Mutating a minibinder against an Actinomycetes AraC family transcriptional regulator

Target sequence: MLTYAITMRELTTQPTAVVRTEVTAEDMPGWLTIAYHAVLEYLRNYGAHPTGPPFALFRFLGDTVAVEAGFPVYREIEGDGFVEPSTLPGGPAAVTTHLGRYEDLEAAYRAVREWVAAHGYQSAGPQWEVYYTDPTAEANPERWRTDVVLPCRPAGGRE

Starting binder, 63 residues: MRRLYGNPEIGEQRALAIDLAYAFLRTGFQDKAEREKLLRSALKPSKLFEEALEYYEEKIKRN

Co-folded model of the target and the binder:
Amino acid sequence: MLTYAITMRELTTQPTAVVRTEVTAEDMPGWLTIAYHAVLEYLRNYGAHPTGPPFALFRFLGDTVAVEAGFPVYREIEGDGFVEPSTLPGGPAAVTTHLGRYEDLEAAYRAVREWVAAHGYQSAGPQWEVYYTDPTAEANPERWRTDVVLPCRPAGGRE
Amino acid sequence: MRRLYGNPEIGEQRALAIDLAYAFLRTGFQDKAEREKLLRSALKPSKLFEEALEYYEEKIKRN
């Protein structure tokens, strides 16, 4: 049984180095492979290092998903037309930790969205996943850690 | 969101992508041929993946 502890956090705006695409779910993992390798090679060539784990940000567009994938960095990069500068938004966000396989992450998002609605908040932007576990270093998939982040704002006004 | 989640095969492919990201971080792959071999071994054949790989390889060739 999957249970989630949701924490409201105040995030700081985080510069990132990313690759962007719009793909189907079936094509998305291959793009992640290319994206992470491209970002890391870019950073090495320019004497920079990621400041945290790989992440992927998603905007669901019906039959496709817009994917922004890469790594946090210390300061804004220049980019090279394929690897681009971006940011993860600051401000309030609901965060939970998923322990398990990646195909099971929907339950984490459902829990976060239900928590957000139940606590007087609404979504304020696209969600993202932060992949803390190296799957090669952890043979038990039930111990794979992915944090799920949903930016939010107080519900109100005309709603 | 359902299309991205709930499919074990896609989940396994995501795990491989993350595994390869961490492998590159650990070793810093110095050999271009080794990097290309690993990338191609991780990809399922598809026109989209081949186009993306070709674009990426053109970019690194200029560096």
């Amino acid at each position: 049984m999957l249970t989630y502890a949701i924490t409201m956090r105040e995030l700081t705006t985080q510069p990132t180095a990313v690759v962007r695409t719009e793909v189907t779910a079936e094509d998305m993992p291959g793009w992640l492979t290319i994206a992470y390798h491209a970002v890391l090679e870019y950073l090495r060539n320019y004497g920079a290092h990621p400041t945290g784990p790989p992440f992927a940000l998603f905007r669901f567009l019906g039959d496709t998903v817009a994917v922004e994938a890469g790594f946090p960095v210390y300061r804004e990069i220049e980019g090279d037309g394929f690897v681009e500068p971006s940011t993860l938004p600051g401000g309030p966000a609901a965060v939970t930790t998923h322990l398990g396989r990646y195909e099971d992450l929907e339950a984490a998002y459902r829990a976060v969205r239900e928590w957000v609605a139940a606590h007087g908040y609404q979504s304020a932007g696209p969600q993202w996943e932060v992949y803390y576990t190296d799957p090669t270093a952890e043979a038990n998939p039930e111990r794979w850690r992915t944090d799920v982040v949903l930016p939010c704002r107080p519900a109100g006004g005309r709603e | 969101m359902r299309r991205l989640y709930g499919n074990p095969e896609i989940g396994e492919q995501r795990a491989l992508a993350i595994d390869l990201a961490y492998a590159f971080l650990r070793t810093g792959f110095q050999d271009k041929a080794e990097r290309e071999k690993l990338l191609r071994s991780a990809l399922k054949p598809s026109k989209l993946f081949e186009e993306a790989l070709e674009y990426y390889e053109e970019k690194i060739k200029r560096n």

The binder's first helix lay across a largely nonpolar surface that included target P29, Y36, L40, Y102 and Y131, with acidic target E129 and D134 alongside. Its N-terminal loop reached target F60 and E103 to Y109, while its second and third helices covered target D27 to E41 and F82. All structures and outcomes here were computed, and none was checked by experiment.

Each variant was made from the best design so far, called the reference. Residues belong to the binder unless marked as the target's.

1. Introducing M1->W + F24->H + Q30->Y into the starting design weakened predicted binding. W1 packed against target F60 and E106, while Y30 only grazed target H37. H24 kept the phenylalanine's contacts with target H37 and L40 and added hydrogen bonds to target H37 and E41. The interface looked richer, so the contacts did not explain the loss.

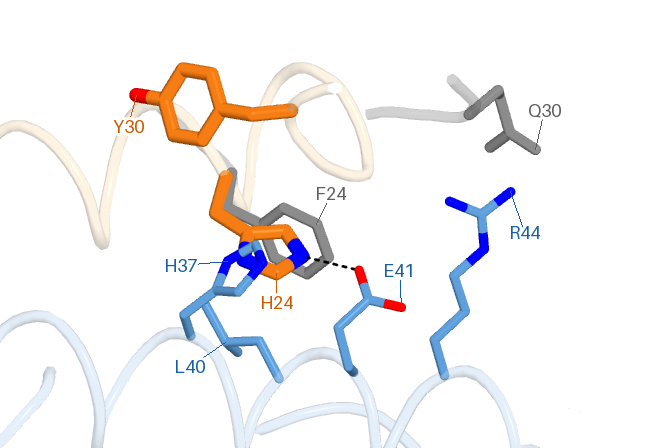
F24->H and Q30->Y near target H37, L40, E41 and R44, with old side chains gray, new ones orange and target residues blue. Only one of the repeated predictions is pictured each time, with dashes for its possible hydrogen bonds; the discussion ignores those that don't recur across predictions.

2. D19->S probably left the binder holding the target more tightly. The aspartate in helix 1 had hydrogen-bonded to target T136 but sat close to the like charge of target D134. Serine bonded to the side chain and backbone of target T136 without that charge, so relief of repulsion was a likely cause. This became the reference.

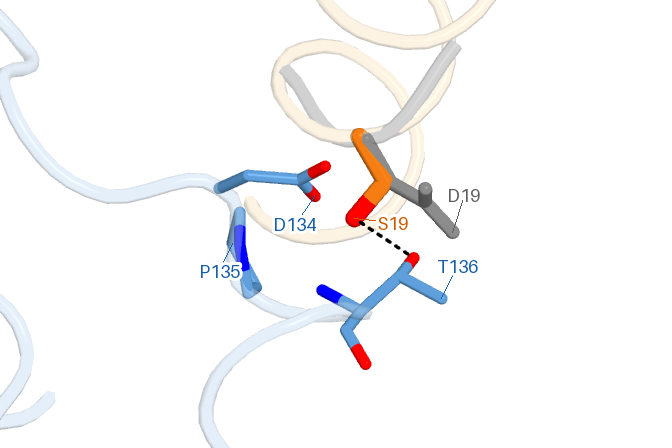
D19->S beside target D134, P135 and T136.

3. After A17->N + S19->T + R35->L, the binder showed a loss in predicted affinity. N17 gained hydrogen bonds to target P29 and T33, but T19 merely rested against target T136, and L35 gave up the salt bridge to target E41. Any of the three mutations could have been responsible.

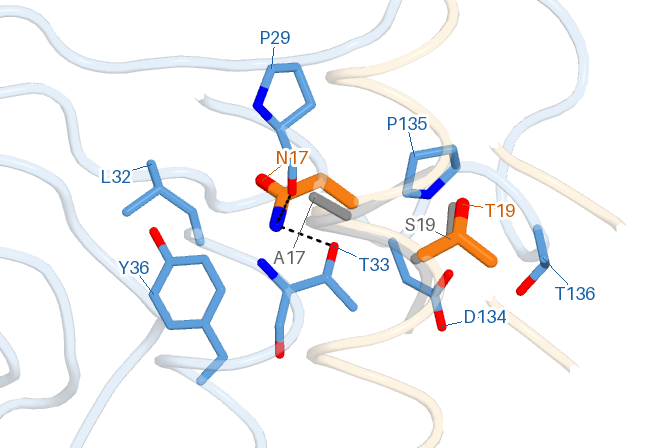
A17->N and S19->T with target P29, T33, Y36 and T136.

4. With A21->W, the binder ranked far below the reference in predicted binding. Alanine had fitted against target Y36 and P54. The indole also reached target L40 and F71, but Y22 came off target P54 and S19 lost its hydrogen bonds. The bulky ring presumably kept helix 1 from seating properly.

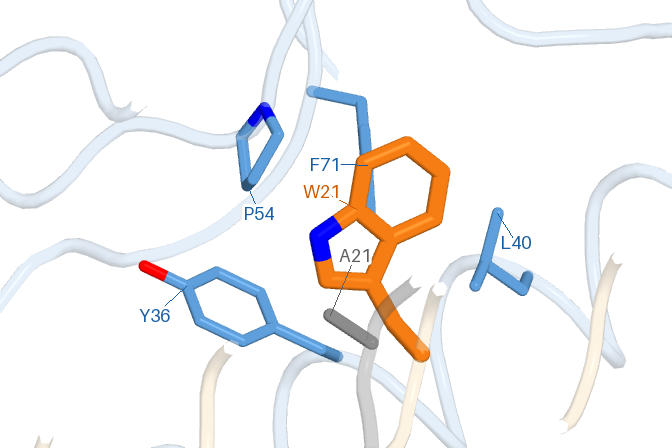
A21->W among target Y36, L40, P54 and F71.

5. R2->H + P8->E + K59->N appeared inconsequential for modelled binding. H2 found a contact with target F60, whereas E8 put a negative charge near target E103 and N59 dropped the hydrogen bond to the backbone of target D80. These effects may have been minor, or may have cancelled.

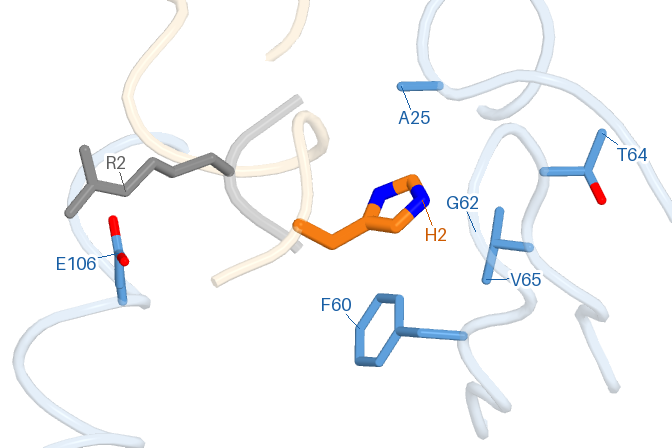
R2->H near target A25, F60 and E106.

6. When I18->L + S19->A + F49->L went into the reference, predicted binding was essentially unchanged. L18 retained target Y102, Y131 and P135 as partners, and L49 stayed against target G30 and W31. A19 lacked serine's hydrogen bonds to target T136, which suggested that the earlier gain there owed more to removing the aspartate.

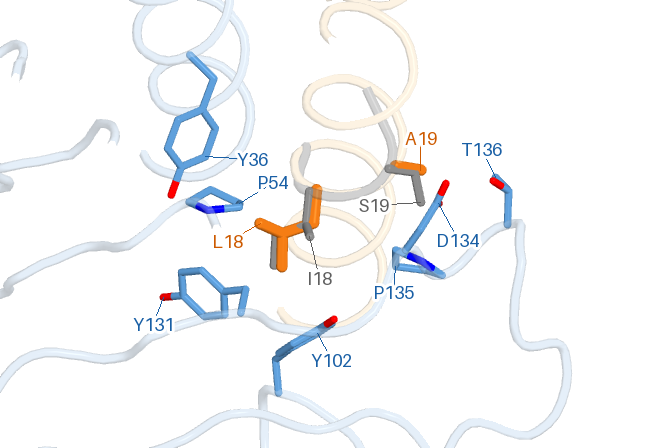
I18->L and S19->A with target Y102, Y131, P135 and T136.

7. M1->N + Y5->K + Q13->L was predicted to loosen the binder's hold. Y5 had lain against target L105, E106 and Y109 and hydrogen-bonded to target E129, while lysine hardly reached the surface. N1 drew back from target F60, and L13 kept the contact with target P29. Losing the aromatic ring seemed the likeliest cause, though it was not tested alone.

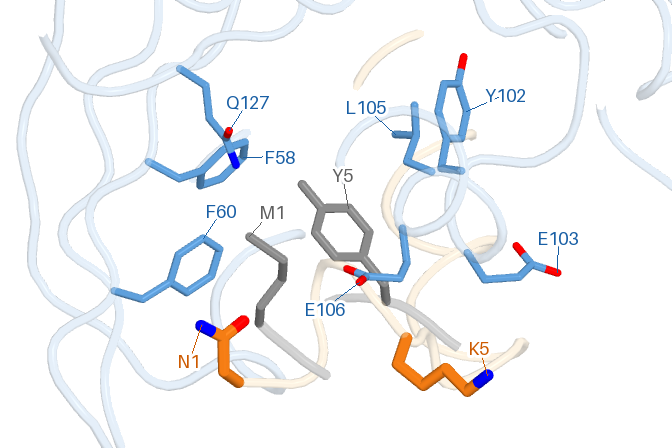
Y5->K and M1->N near target F60, E103, L105 and E106.

8. After Y5->F + F24->E + A52->R, computed affinity was on a par with the reference. F5 preserved the tyrosine's packing without its bond to target E129, suggesting that the ring mattered more than the hydroxyl. E24 hydrogen-bonded to target H37, and R52 leaned on target W31 as alanine had.

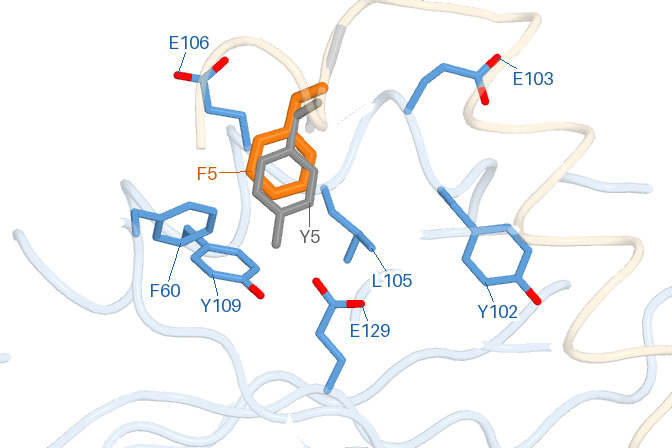
Y5->F with target L105, E106, Y109 and E129.

9. With Y5->R + G11->A + Y55->R, predicted binding fell below that of the reference. R5 kept much of the packing and formed a salt bridge with target E106, but R55 left target F82. A11 pressed against target Y102 and E103, which glycine had only brushed, and the backbone hydrogen bond between G6 and target E103 disappeared. The added methyl may have displaced the loop.

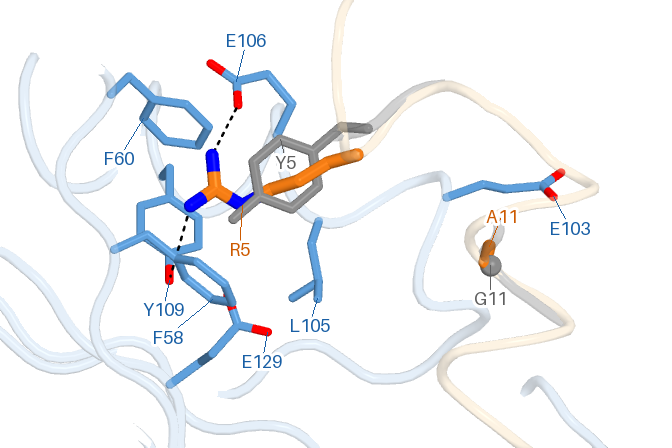
Y5->R and G11->A near target F60, E103, E106 and Y109.

10. A17->Q + G28->Q + A42->Y appeared detrimental to modelled binding. Q17 traded alanine's contact with target T33 for target P29 and L32, while R14 slipped off target P29. Q28 kept the backbone hydrogen bond to target R44, and Y42 found no lasting partner. As in variant 3, a larger residue at 17 accompanied a loss, possibly through crowding.

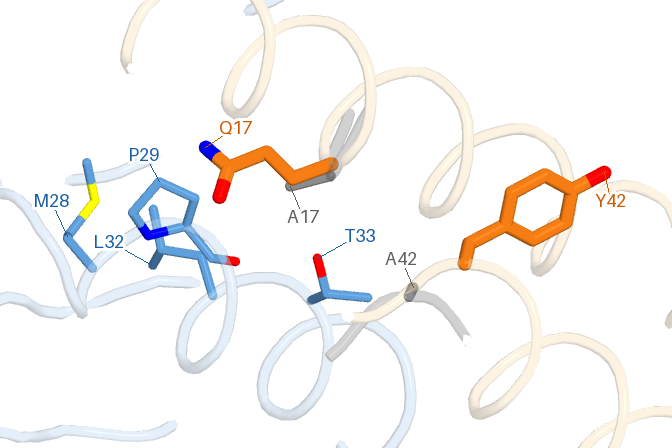
A17->Q and A42->Y with target P29, L32 and T33.

11. Putting G11->A + L20->I + A42->M into the reference weakened predicted binding. I20 sat on target T33 as leucine had, and M42 made no stable contact. A11 again met target Y102 and E103, G6 again lost its backbone bond, and R14 lost its hydrogen bond to target Y131. The repeat strengthened the inference that position 11 had little room for a side chain.

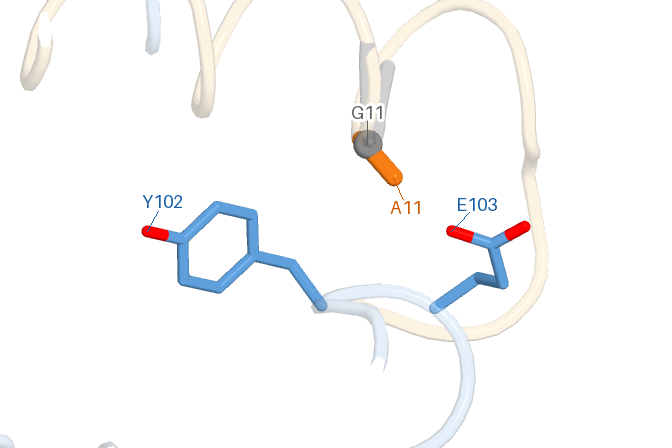
G11->A beside target Y102 and E103.

12. R2->Q + I10->L + Q30->S probably left binding about as tight as before. Q2 picked up target E106, position 10 shifted from target A25 to E26, and position 30 stayed clear of the interface. S19 lost its hydrogen bonds at no evident net cost, consistent with variant 6.

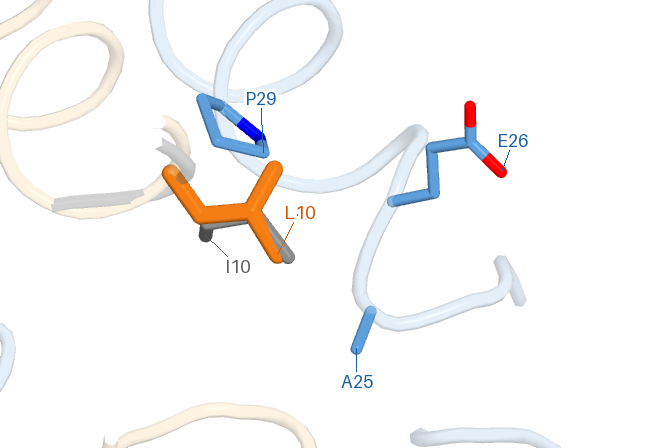
I10->L near target A25, E26 and P29.

13. After Y55->E + K59->Y + I60->L, the binder showed a gain in predicted affinity. E55 gave up target F82, but Y59, a turn further along helix 3, packed against target F82 and D80 and hydrogen-bonded to the latter. The lysine had offered only a bond to that aspartate's backbone. L60 also reached target H37, so the credit could not be assigned to one mutation. All three were carried forward.

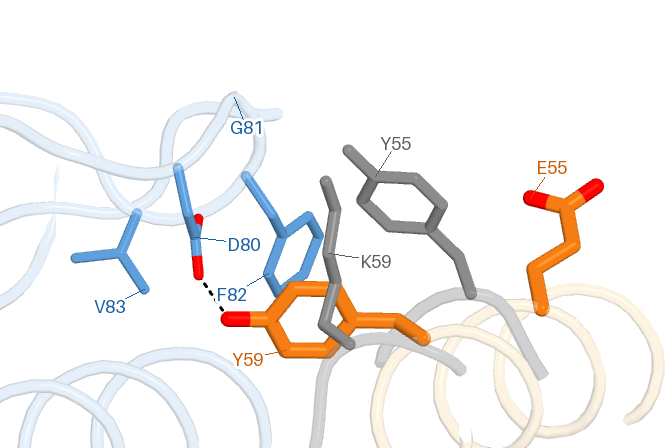
K59->Y and Y55->E with target D80, G81, F82 and V83.

14. With S19->Y, the design likely ranked far below the new reference as a binder. The ring lay on target P135 and T136 in place of serine's hydrogen bonds, while A15 lost target P135 and A21 lost target P54. Since alanine had been tolerated at 19, excess bulk disturbing helix 1 was the more plausible explanation.

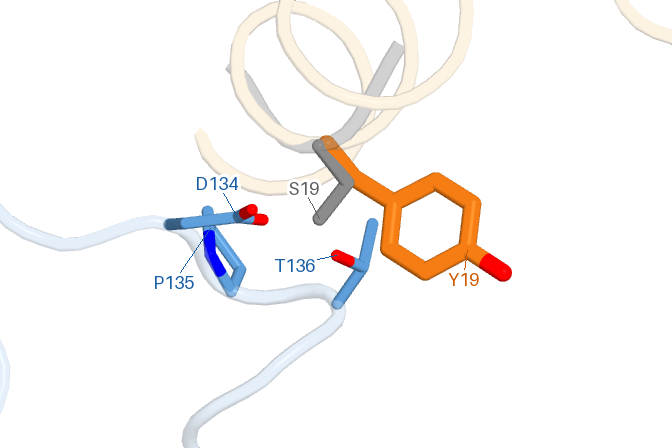
S19->Y beside target D134, P135 and T136.

15. Q13->L + L43->M + F49->N appeared beneficial to modelled binding. L13 stayed on target P29, a reasonable partner for a nonpolar side chain. M43 kept target G30 and I34 while A42 took over target T33, and N49 left target G30 to graze target D27. The contacts offered no clear reason for the gain, and Q13->L had also been part of the weaker variant 7. This set became the reference.

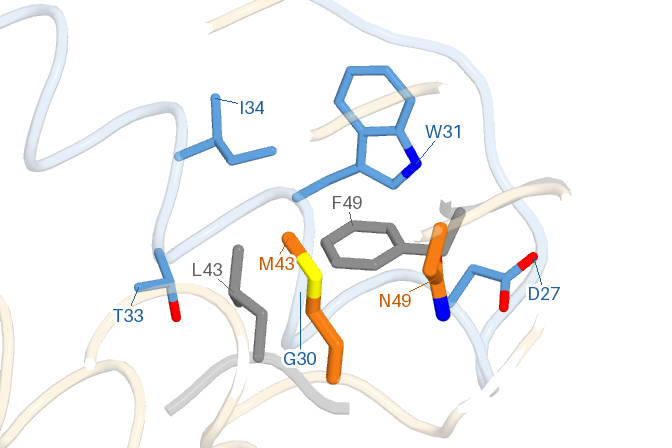
L43->M and F49->N near target D27, G30, T33 and I34.

16. When P8->K + R35->I + N63->R was introduced, predicted binding weakened. K8 settled against target E103, I35 kept the contact with target H37, and R63 formed a salt bridge with target D80, which asparagine had barely reached. These looked harmless or helpful, so the cost may have lain elsewhere: A21 came off target P54, and R3 lost a salt bridge to target D63.

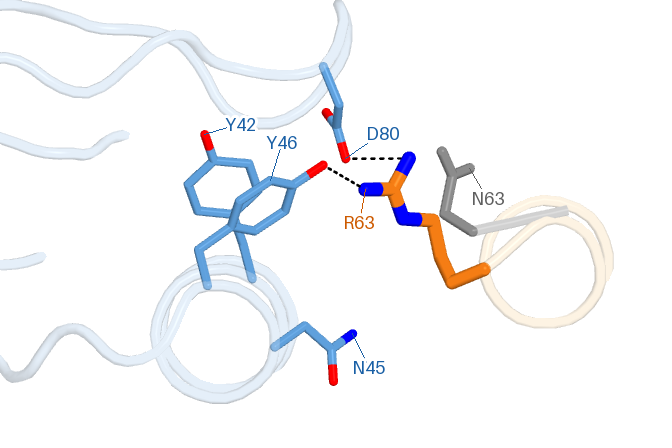
N63->R with target Y42, N45, Y46 and D80.

17. R3->K + T27->N + N63->R was predicted to tighten binding. K3 gave up the salt bridge to target D63, and N27 only skimmed target R44. This time R63 paired with target E41, which also gained a hydrogen bond from Q30, while the G28 backbone bonded to target H37. That polar network may explain the gain, although variant 16 showed that N63->R did not guarantee one. All three mutations were kept.

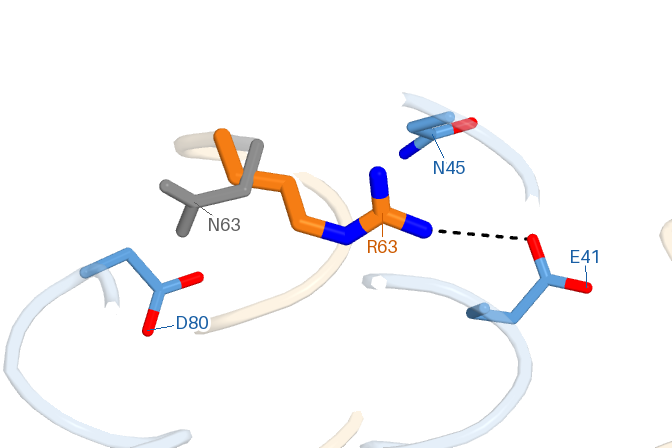
N63->R with target E41, N45 and D80.

Variant 17 was the best design overall. It combined the mutations of variants 2, 13, 15 and 17, had a confidently modelled interface, and ranked far above the start in predicted binding.

Final sequence: MRKLYGNPEIGELRALAISLAYAFLRNGFQDKAEREKLLRSAMKPSKLNEEALEEYEEYLKRR

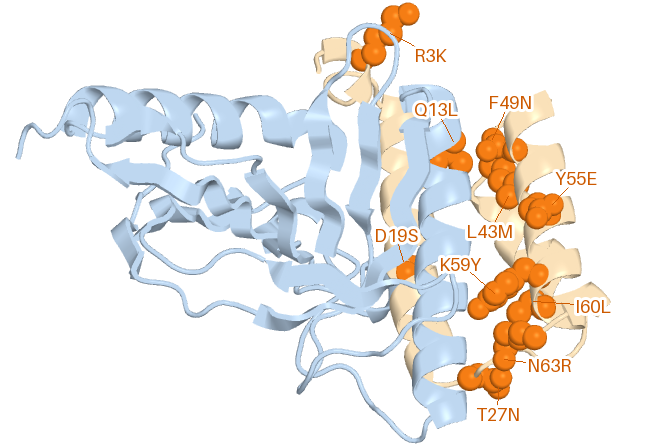
The final complex, with the target pale blue, the binder pale orange and side chains that differ from the start as orange spheres.

For this target, the predictions favored a closely seated helix 1. In the best design, R14 paired with target E129, nonpolar I18 and L25 covered the surfaces around target Y131 and L40, Y22 bonded to the target backbone, and R26 met target D134. Position 21 did best small, and position 19 small and uncharged. Glycine at 11 and alanine at 17 also seemed preferred, though that evidence came from combined mutations.

Around this core, the models favored an aromatic ring at 5 against target L105 and Y109, nonpolar side chains at 13 and 43, tyrosine at 59 beside target D80 and F82, and polar partners for target E41, again without isolating any of them. They argued most clearly against bulk at 19 or 21 and an acid next to target D134, and extra contacts often failed to pay when existing ones along helix 1 were lost.